# Side-chain requirements for a minibinder against DivK

A largely helical protein surface poses a problem of fit. Its nonpolar side chains must be covered closely enough to exclude water, while the polar groups among them must either stay solvated or find new partners. The site considered here, on the cell division response regulator DivK from Desulfobacterales, mixes aliphatic and aromatic residues with histidines and carboxylates. A minibinder of 63 residues meets it with two helices and their connecting loop.

Target sequence: MNNILIIEDESVTRTMYTGFIQKIAPKFQIYEAGNVLEGICLCFHKHPRLILLDMIMPAYSGKLLIDIIEEGIKNRIISFQPKIIVISAIETVEELTALTGRFSVTSVMPKPLPFDTLTEILKLHLKL

Starting binder sequence: SLDKKTLEELAKTEREFENLLKKFDKLADEFGLSPEQAEQIKELVRKSQREILAEIIKKAREQ

Structure prediction before any mutation:
């Protein structure tokens, strides 16, 4: 399936991400989630090949999503493996190492989002 | 025996996960997840909860 999931609570930022990715991957269907719980539901419902996850959200941490996806893969509840791109304000080497060490996390990017780097990663992992 | 601060942290964590599971049930229905899928996801959430609670206890005993 050619599905991308964007998880970002701020609607203007989410629309900006969607518009950018639609230009690069016009044959992909983009699904949007405004919080982690919606993201979990859409992940299990739409089986995205790629997830763009903004870690800066109120209420529940984006780490919960990553934990649930990885545990679901390990327990064979999830038969697909989405590639997760994390957007985070990383403040320490320890924090960066923890995120990049996750087997489901393909890349960790700062804000403001480096769109040139995102383009390269999307082209590589979605075989555009 | 666990101190009052640790017991309060455990109780807070349990309340947060209880609220999460209630919200998840409504969303899963709205998104058309099967009851089986919803239950599988909730079991993953409960596993995460147990690991967090165990870590809180472990850290309290190391002090």

Every structure and every verdict on binding below comes from computation rather than measurement. Each variant is made from, and compared with, the best design so far, called the incumbent.

In the starting model, L20, K23, F24 and L27 of the binder's first helix lie across target L37, E38, C41 and Y60. Binder loop residues F31 and L33 gather around target C41, while the second helix faces target F44, I68, E71, G72 and I77.

## 1. E16D/N19R/L33M

With E16D/N19R/L33M on the binder, predicted affinity falls far below that of the incumbent. Binder E16 and N19 only graze target Y60, whereas L33 rests against target C41, F44 and H45. The variant cannot be placed reliably, so its contacts are unknown and no single substitution can be blamed.

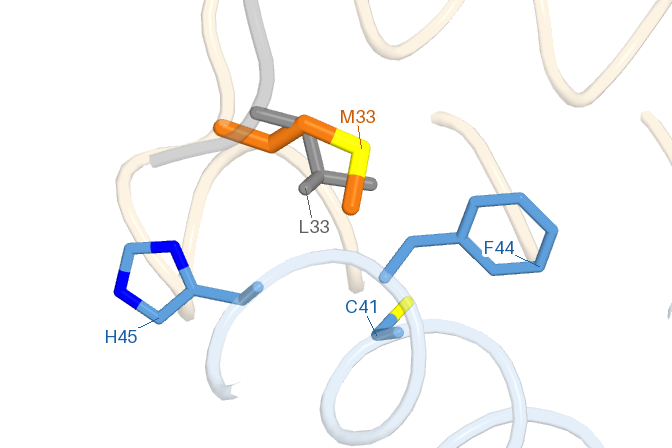
L33M beside target C41, F44 and H45, with the old side chain in gray, the new one in orange and target residues in blue. Only one of the repeated predictions is pictured each time, with dashes for its possible hydrogen bonds; only those that persist from model to model count as bonds in the text.

## 2. F31N

The F31N variant is predicted to bind far worse than the incumbent. Binder F31 covers target E38, C41 and L42, and with asparagine no dependable complex emerges. A small polar amide is probably a poor replacement over this partly nonpolar patch.

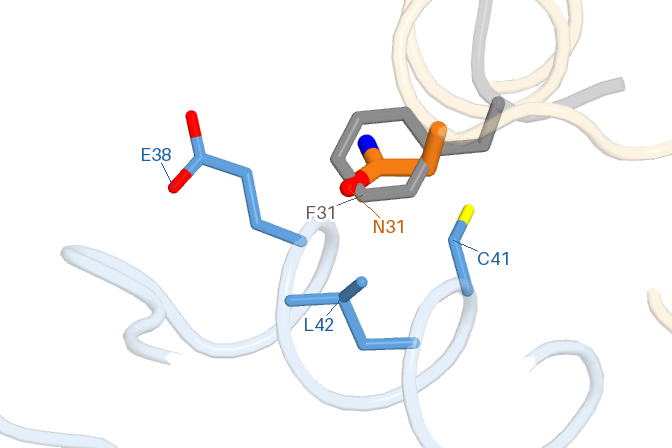
F31N with target E38, C41 and L42.

## 3. L33F

Here L33F is examined, and modelled binding is enhanced by it. Phenylalanine touches the same target residues as leucine, C41, F44 and H45, while neighbouring binder F31 trades target E38 for H45. A flat ring plausibly offers a broader face to the target's phenylalanine and histidine than a branched chain does. This variant becomes the incumbent.

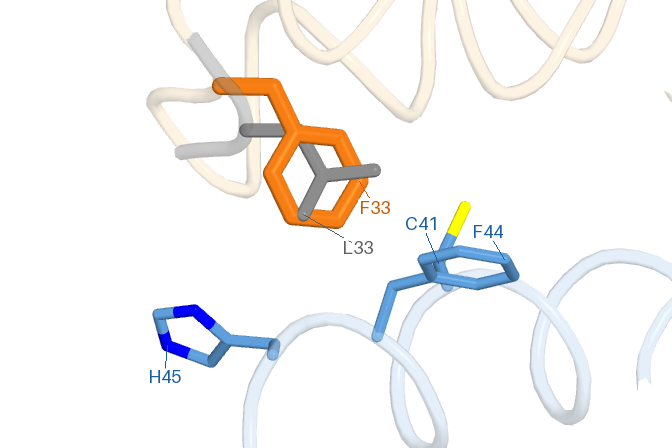
L33F with target C41, F44 and H45.

## 4. Q40N

The calculations indicate that Q40N is roughly neutral toward complex formation. Both amides, on the binder's second helix, lie against target I77, so this contact appears to tolerate the loss of a methylene group. The incumbent keeps Q40.

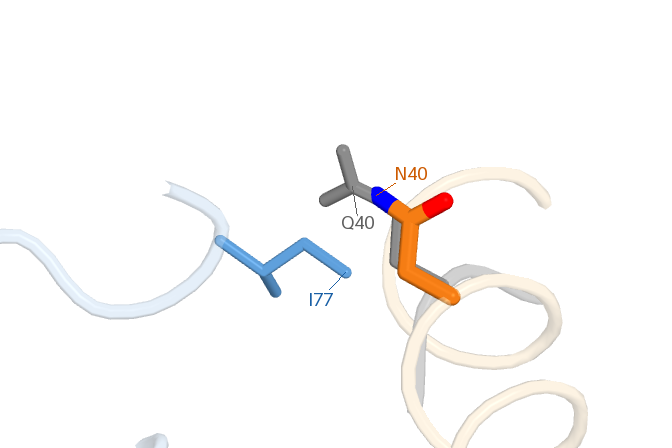
Q40N beside target I77.

## 5. F33Y/I41L/S48W

Judged against the incumbent, the predicted hold of F33Y/I41L/S48W on the target is firmer. In the binder loop, Y33 retains contact with target F44, exchanges target C41 and H45 for H47, and forms hydrogen bonds to that histidine and the F44 backbone. Tyrosine thus keeps the ring and adds polar interactions.

On the second helix, I41 touches only target F44, whereas L41 also reaches target I77 and I78. Binder S48 scarcely meets target L64 and D67, but the much larger W48 lies against both and target I68, and forms a hydrogen bond to target E71. An indole suits such a mixed surface because it combines a wide nonpolar face with a hydrogen bond donor.

The binder also shifts. Its F17 moves from target L64 to L37 and Y60, its L20 moves from target L37 to I40, and its F24 leaves target C41. The improvement cannot be apportioned among the three substitutions, and all are carried forward in the new incumbent.

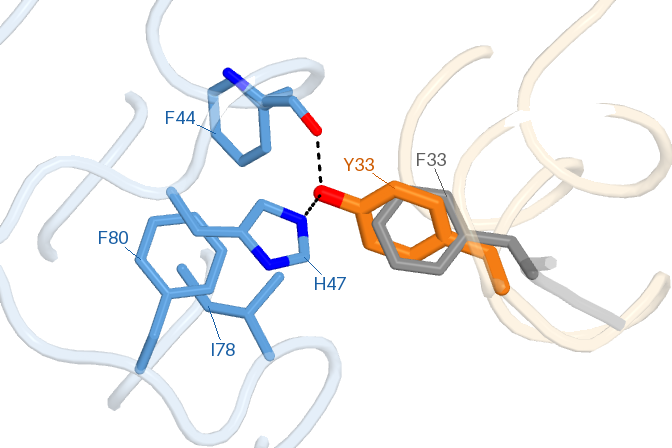
F33Y with target F44, H47, I78 and F80, the old binder superposed on the new pose.

## 6. K47M

Under K47M, the interface is expected to become weaker. Binder K47, on the second helix, forms a salt bridge with target E71, which methionine hardly contacts. The two side chains are similar in length, so the missing positive charge is the likely cause.

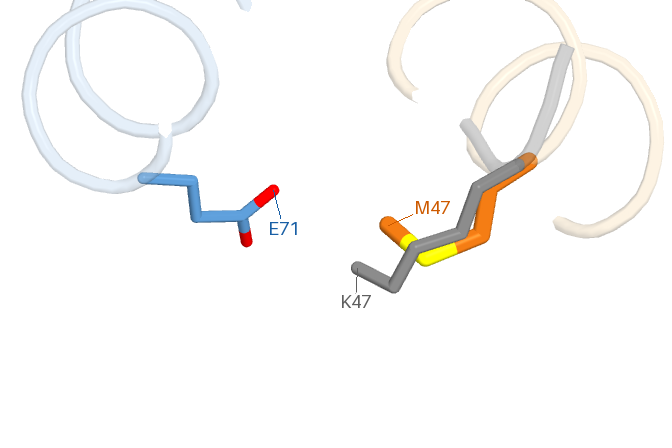
K47M beside target E71.

## 7. Q37Y

With Q37Y on the binder, computed affinity drops sharply relative to the incumbent. Binder Q37, on the second helix, forms a hydrogen bond to the backbone of target I77, whereas tyrosine merely brushes target H47, I77 and I78. Among other rearrangements, binder Y33 stops packing against target F44, and binder K23 loses a backbone hydrogen bond with target H45. The bulky ring may therefore disturb the fit beyond its own position.

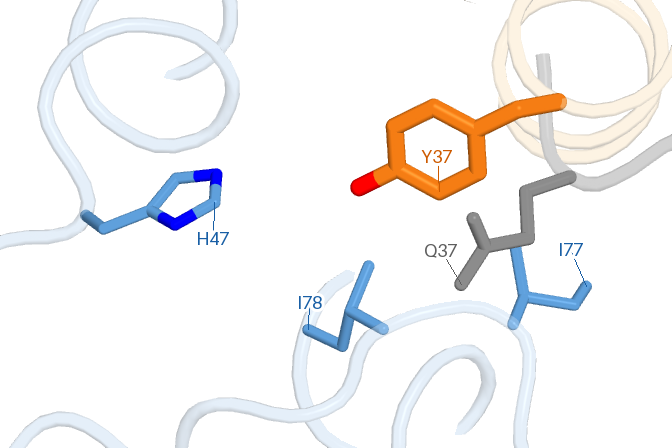
Q37Y with target H47, I77 and I78.

## 8. L41I/E51N/I52N

The L41I/E51N/I52N variant is predicted to bind far worse than the incumbent. All three positions lie on the second helix. Binder I41 keeps target F44 but gives up I77 and I78, and binder N52 loses the contacts that isoleucine makes with target Y60 and L64. Position 51 has no persistent partner in either form. The binder shifts, and its F17 leaves target L37 and Y60. Reduced nonpolar coverage is a reasonable explanation, although the individual effects are not separated.

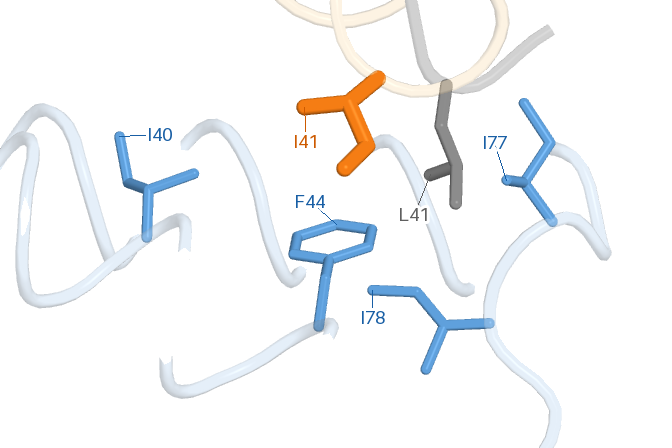
L41I with target I40, F44, I77 and I78.

## 9. F31Y

When F31Y is examined, modelled binding is greatly diminished. Either ring at this loop position rests on target H45, and binder F24 gains a contact with the same histidine. These contacts do not explain the loss.

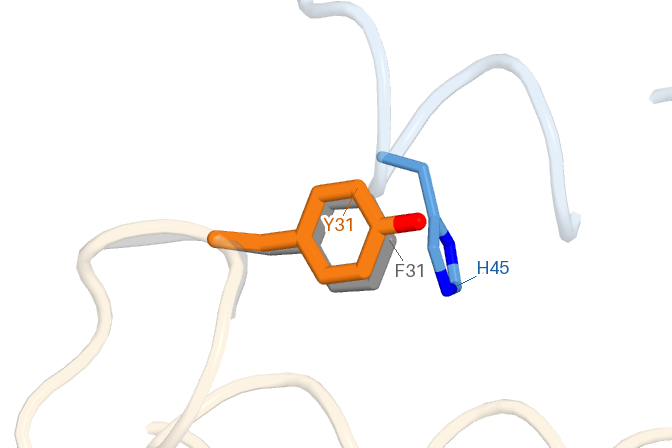
F31Y beside target H45.

## 10. N19D/Y33L/Q37Y

The calculations indicate that N19D/Y33L/Q37Y disfavors complex formation. The binder adopts a different pose, in which its L33 touches target F44 and H45 without the hydrogen bonds of tyrosine. Binder Y37 lies against target F44 and H47, replacing the glutamine's bond to the target I77 backbone. Position 19 has no stable contact before or after. The lost hydrogen bonds may matter, but the combined changes prevent a firm assignment.

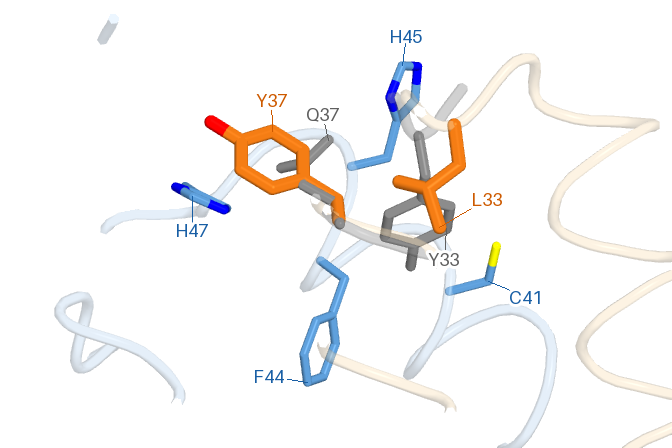
Y33L/Q37Y with target C41, F44, H45 and H47, the old binder superposed on the new pose.

## 11. L20I

Judged against the incumbent, the L20I variant has a looser predicted hold on the target. On the first helix, L20 contacts target I40 and C41, whereas I20 contacts target L37 and C41. Binder F24 also gains target C41. Since the two residues are isomers, shape is the probable cause: branching nearer the backbone seems to fit this spot less well.

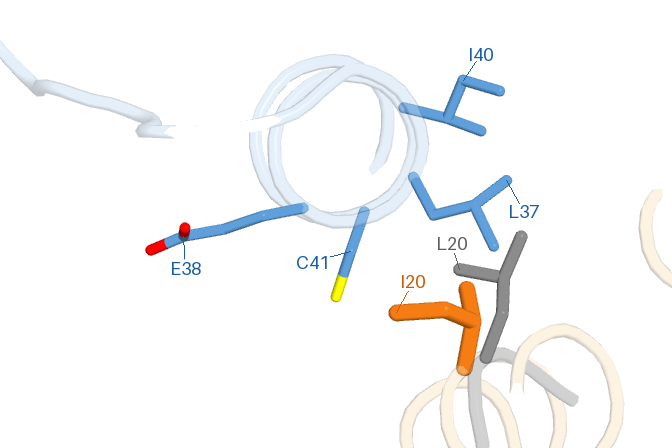
L20I with target L37, E38, I40 and C41.

## 12. L20F

Under L20F, the interface is expected to become much weaker. No trustworthy arrangement of the complex is found once phenylalanine replaces the leucine against target I40 and C41. Together with L20I, this suggests that hydrophobicity alone is insufficient here, and that the ring may be too large.

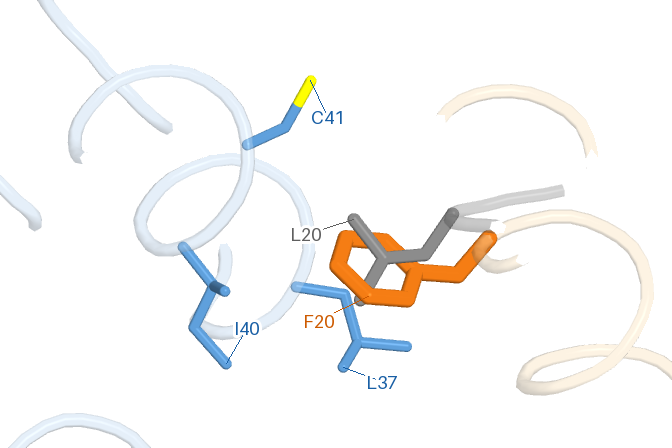
L20F with target L37, I40 and C41.

## 13. K47P

With K47P on the binder, predicted affinity decreases greatly. Proline cannot form the salt bridge to target E71, and the variant has no well-defined placement. Proline also lacks the backbone amide hydrogen used in a helix, which may explain why it costs more than methionine.

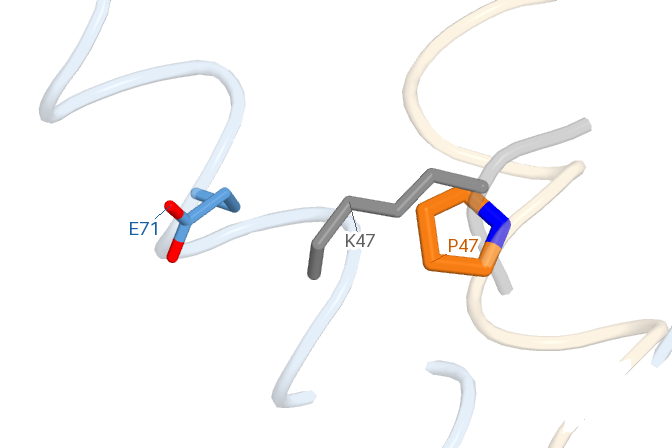
K47P beside target E71.

## 14. L44A

Set against the incumbent, L44A is computed to bind far worse. Binder L44 projects from the second helix onto target I68 and E71, and the alanine variant cannot be positioned with confidence. Because alanine is readily accommodated in helices, the loss more likely reflects missing nonpolar bulk at the interface.

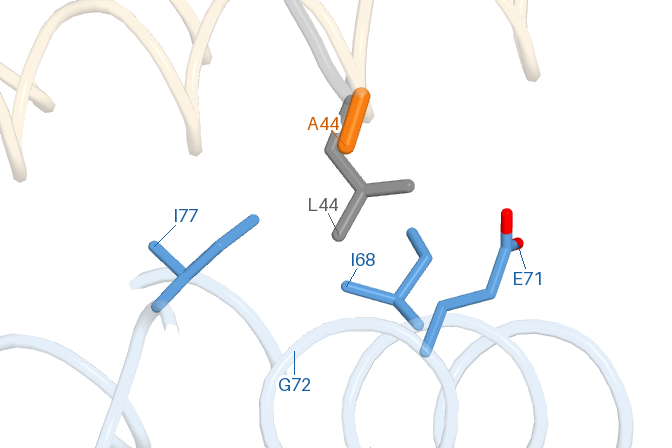
L44A with target I68, E71, G72 and I77, the variant superposed on the earlier design's pose.

## 15. F17E

Here F17E is examined, and predicted binding is severely diminished by it. Binder F17, on the first helix, lies against target L37 and Y60, while the variant yields no reliable complex. Glutamate removes the ring and would presumably bring a charge, costly to strip of water, against a largely nonpolar surface.

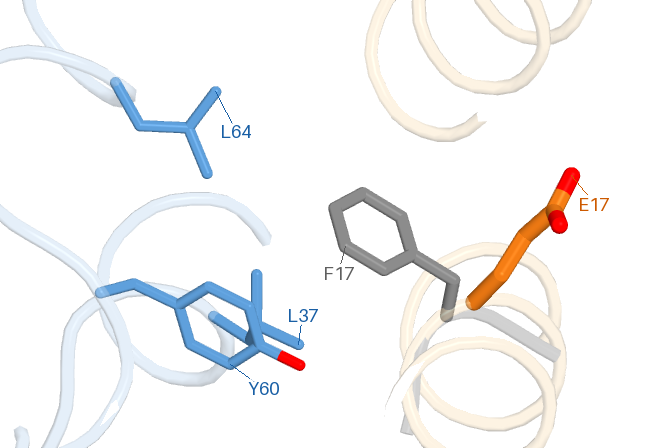
F17E with target L37, Y60 and L64, the variant superposed on the earlier design's pose.

## 16. F31A

The calculations indicate that F31A is approximately neutral toward complex formation. Alanine still touches target H45. Binder L27 gains that histidine and binder L20 gains target L37, while the hydrogen bonds from binder K23 and Q37 to target H45 and I77 are lost. The ring thus appears dispensable in this incumbent. The losses with tyrosine and, in the starting design, asparagine may reflect polarity more than size. The incumbent retains F31.

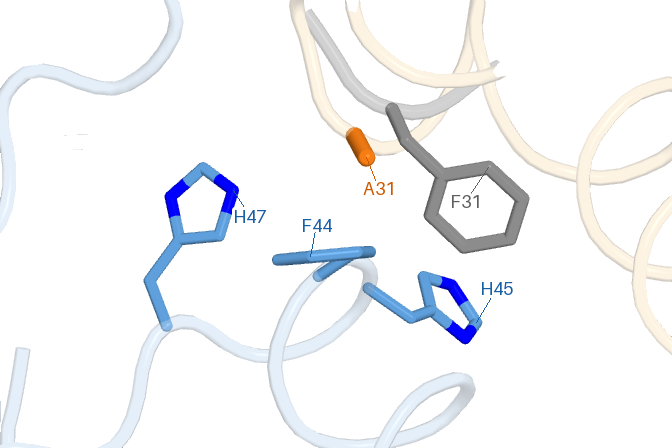
F31A with target F44, H45 and H47.

## 17. E16M/F31Y/L41I

The modelled hold of E16M/F31Y/L41I on the target is far looser than the incumbent's. In the incumbent, binder E16 lies against target Y60 and forms a hydrogen bond to it, F31 meets target H45, and L41 spans target F44, I77 and I78. The variant's placement is too uncertain to describe. F31Y is already very damaging alone, so the cost of the other two substitutions remains unknown.

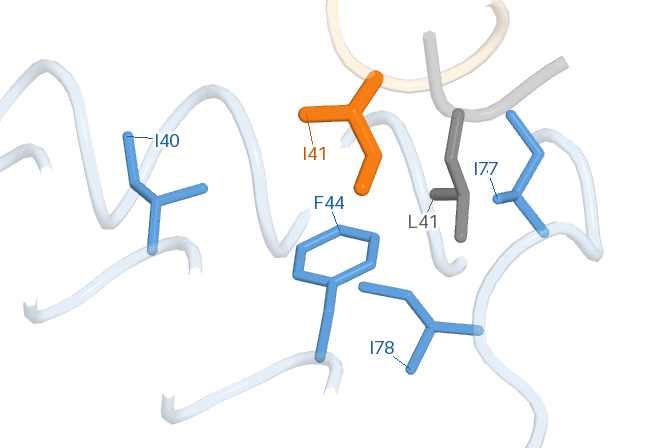
L41I with target I40, F44, I77 and I78.

## 18. L20V/F31Y/L41I

Under L20V/F31Y/L41I, the interface is predicted to become far weaker. Valine at binder position 20, like isoleucine, keeps target C41 but exchanges I40 for L37. Binder I41 again touches only target F44, and binder K23 loses its backbone hydrogen bond with target H45. Binder Y31 keeps target H45 and adds a contact and a hydrogen bond with target H47, evidently too little to offset the combined changes.

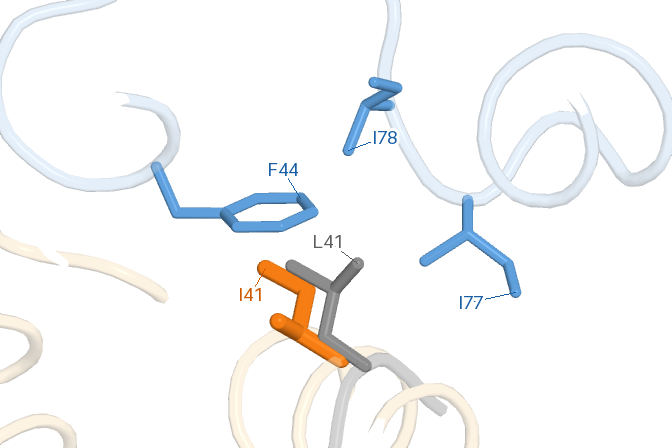
L41I with target F44, I77 and I78.

## 19. F24M/F31R/L44A

With F24M/F31R/L44A on the binder, computed affinity falls steeply. The substitutions remove the rings that meet target F44 and H45 and shorten the leucine that meets target I68 and E71. No credible bound geometry results. L44A alone causes a large loss, so little can be inferred about M24 or R31.

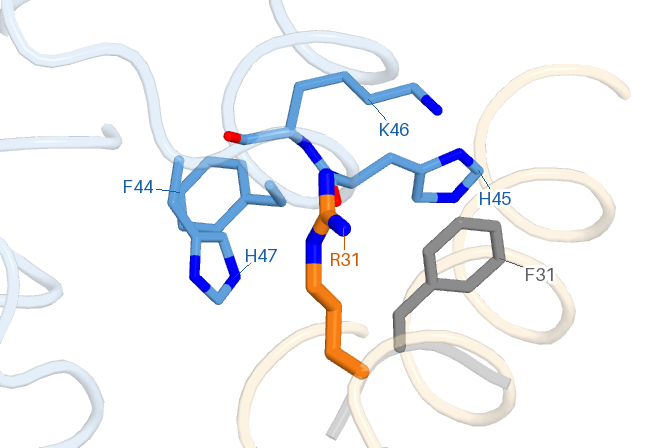
F31R with target F44, H45, K46 and H47, the variant superposed on the earlier design's pose.

## The resulting design and the preferences of the site

The best design is variant 5, which differs from the start by L33Y/I41L/S48W. It is predicted to bind far better than the starting design, and its interface is modelled with confidence.

Final binder sequence: SLDKKTLEELAKTEREFENLLKKFDKLADEFGYSPEQAEQLKELVRKWQREILAEIIKKAREQ

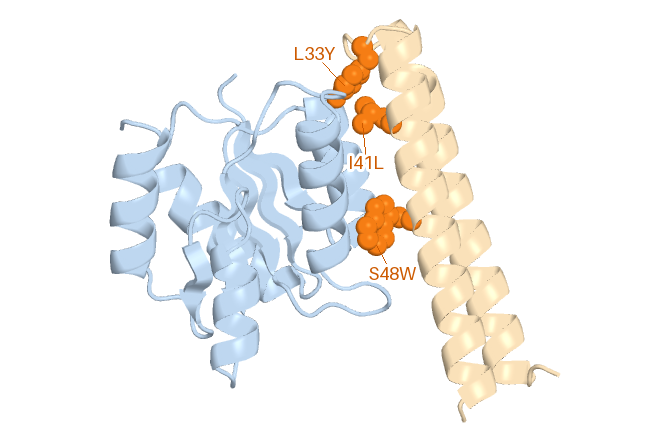
The whole final complex, with the target in pale blue, the binder in pale orange and the side chains of L33Y/I41L/S48W as orange spheres.

The predictions favor a closely fitted nonpolar core: binder F17 against target L37 and Y60, L20 against target I40 and C41, and L44 against target I68 and E71. They also favor an aromatic ring at binder position 33, beside target F44. Tyrosine there, leucine at 41 reaching target I77 and I78, and tryptophan at 48 covering target L64, D67 and I68 are supported as a set. The evidence for binder I52 likewise comes only from a combined variant.

Around this core, the models prefer a positive charge at binder position 47, paired with target E71, and glutamine at 37, bonded to the target I77 backbone. Binder position 40 tolerates asparagine, and position 31 tolerates alanine. The predictions argue against polar side chains at 31, glutamate at 17, isoleucine or phenylalanine at 20, tyrosine at 37, truncation at 44, and an uncharged residue, especially proline, at 47.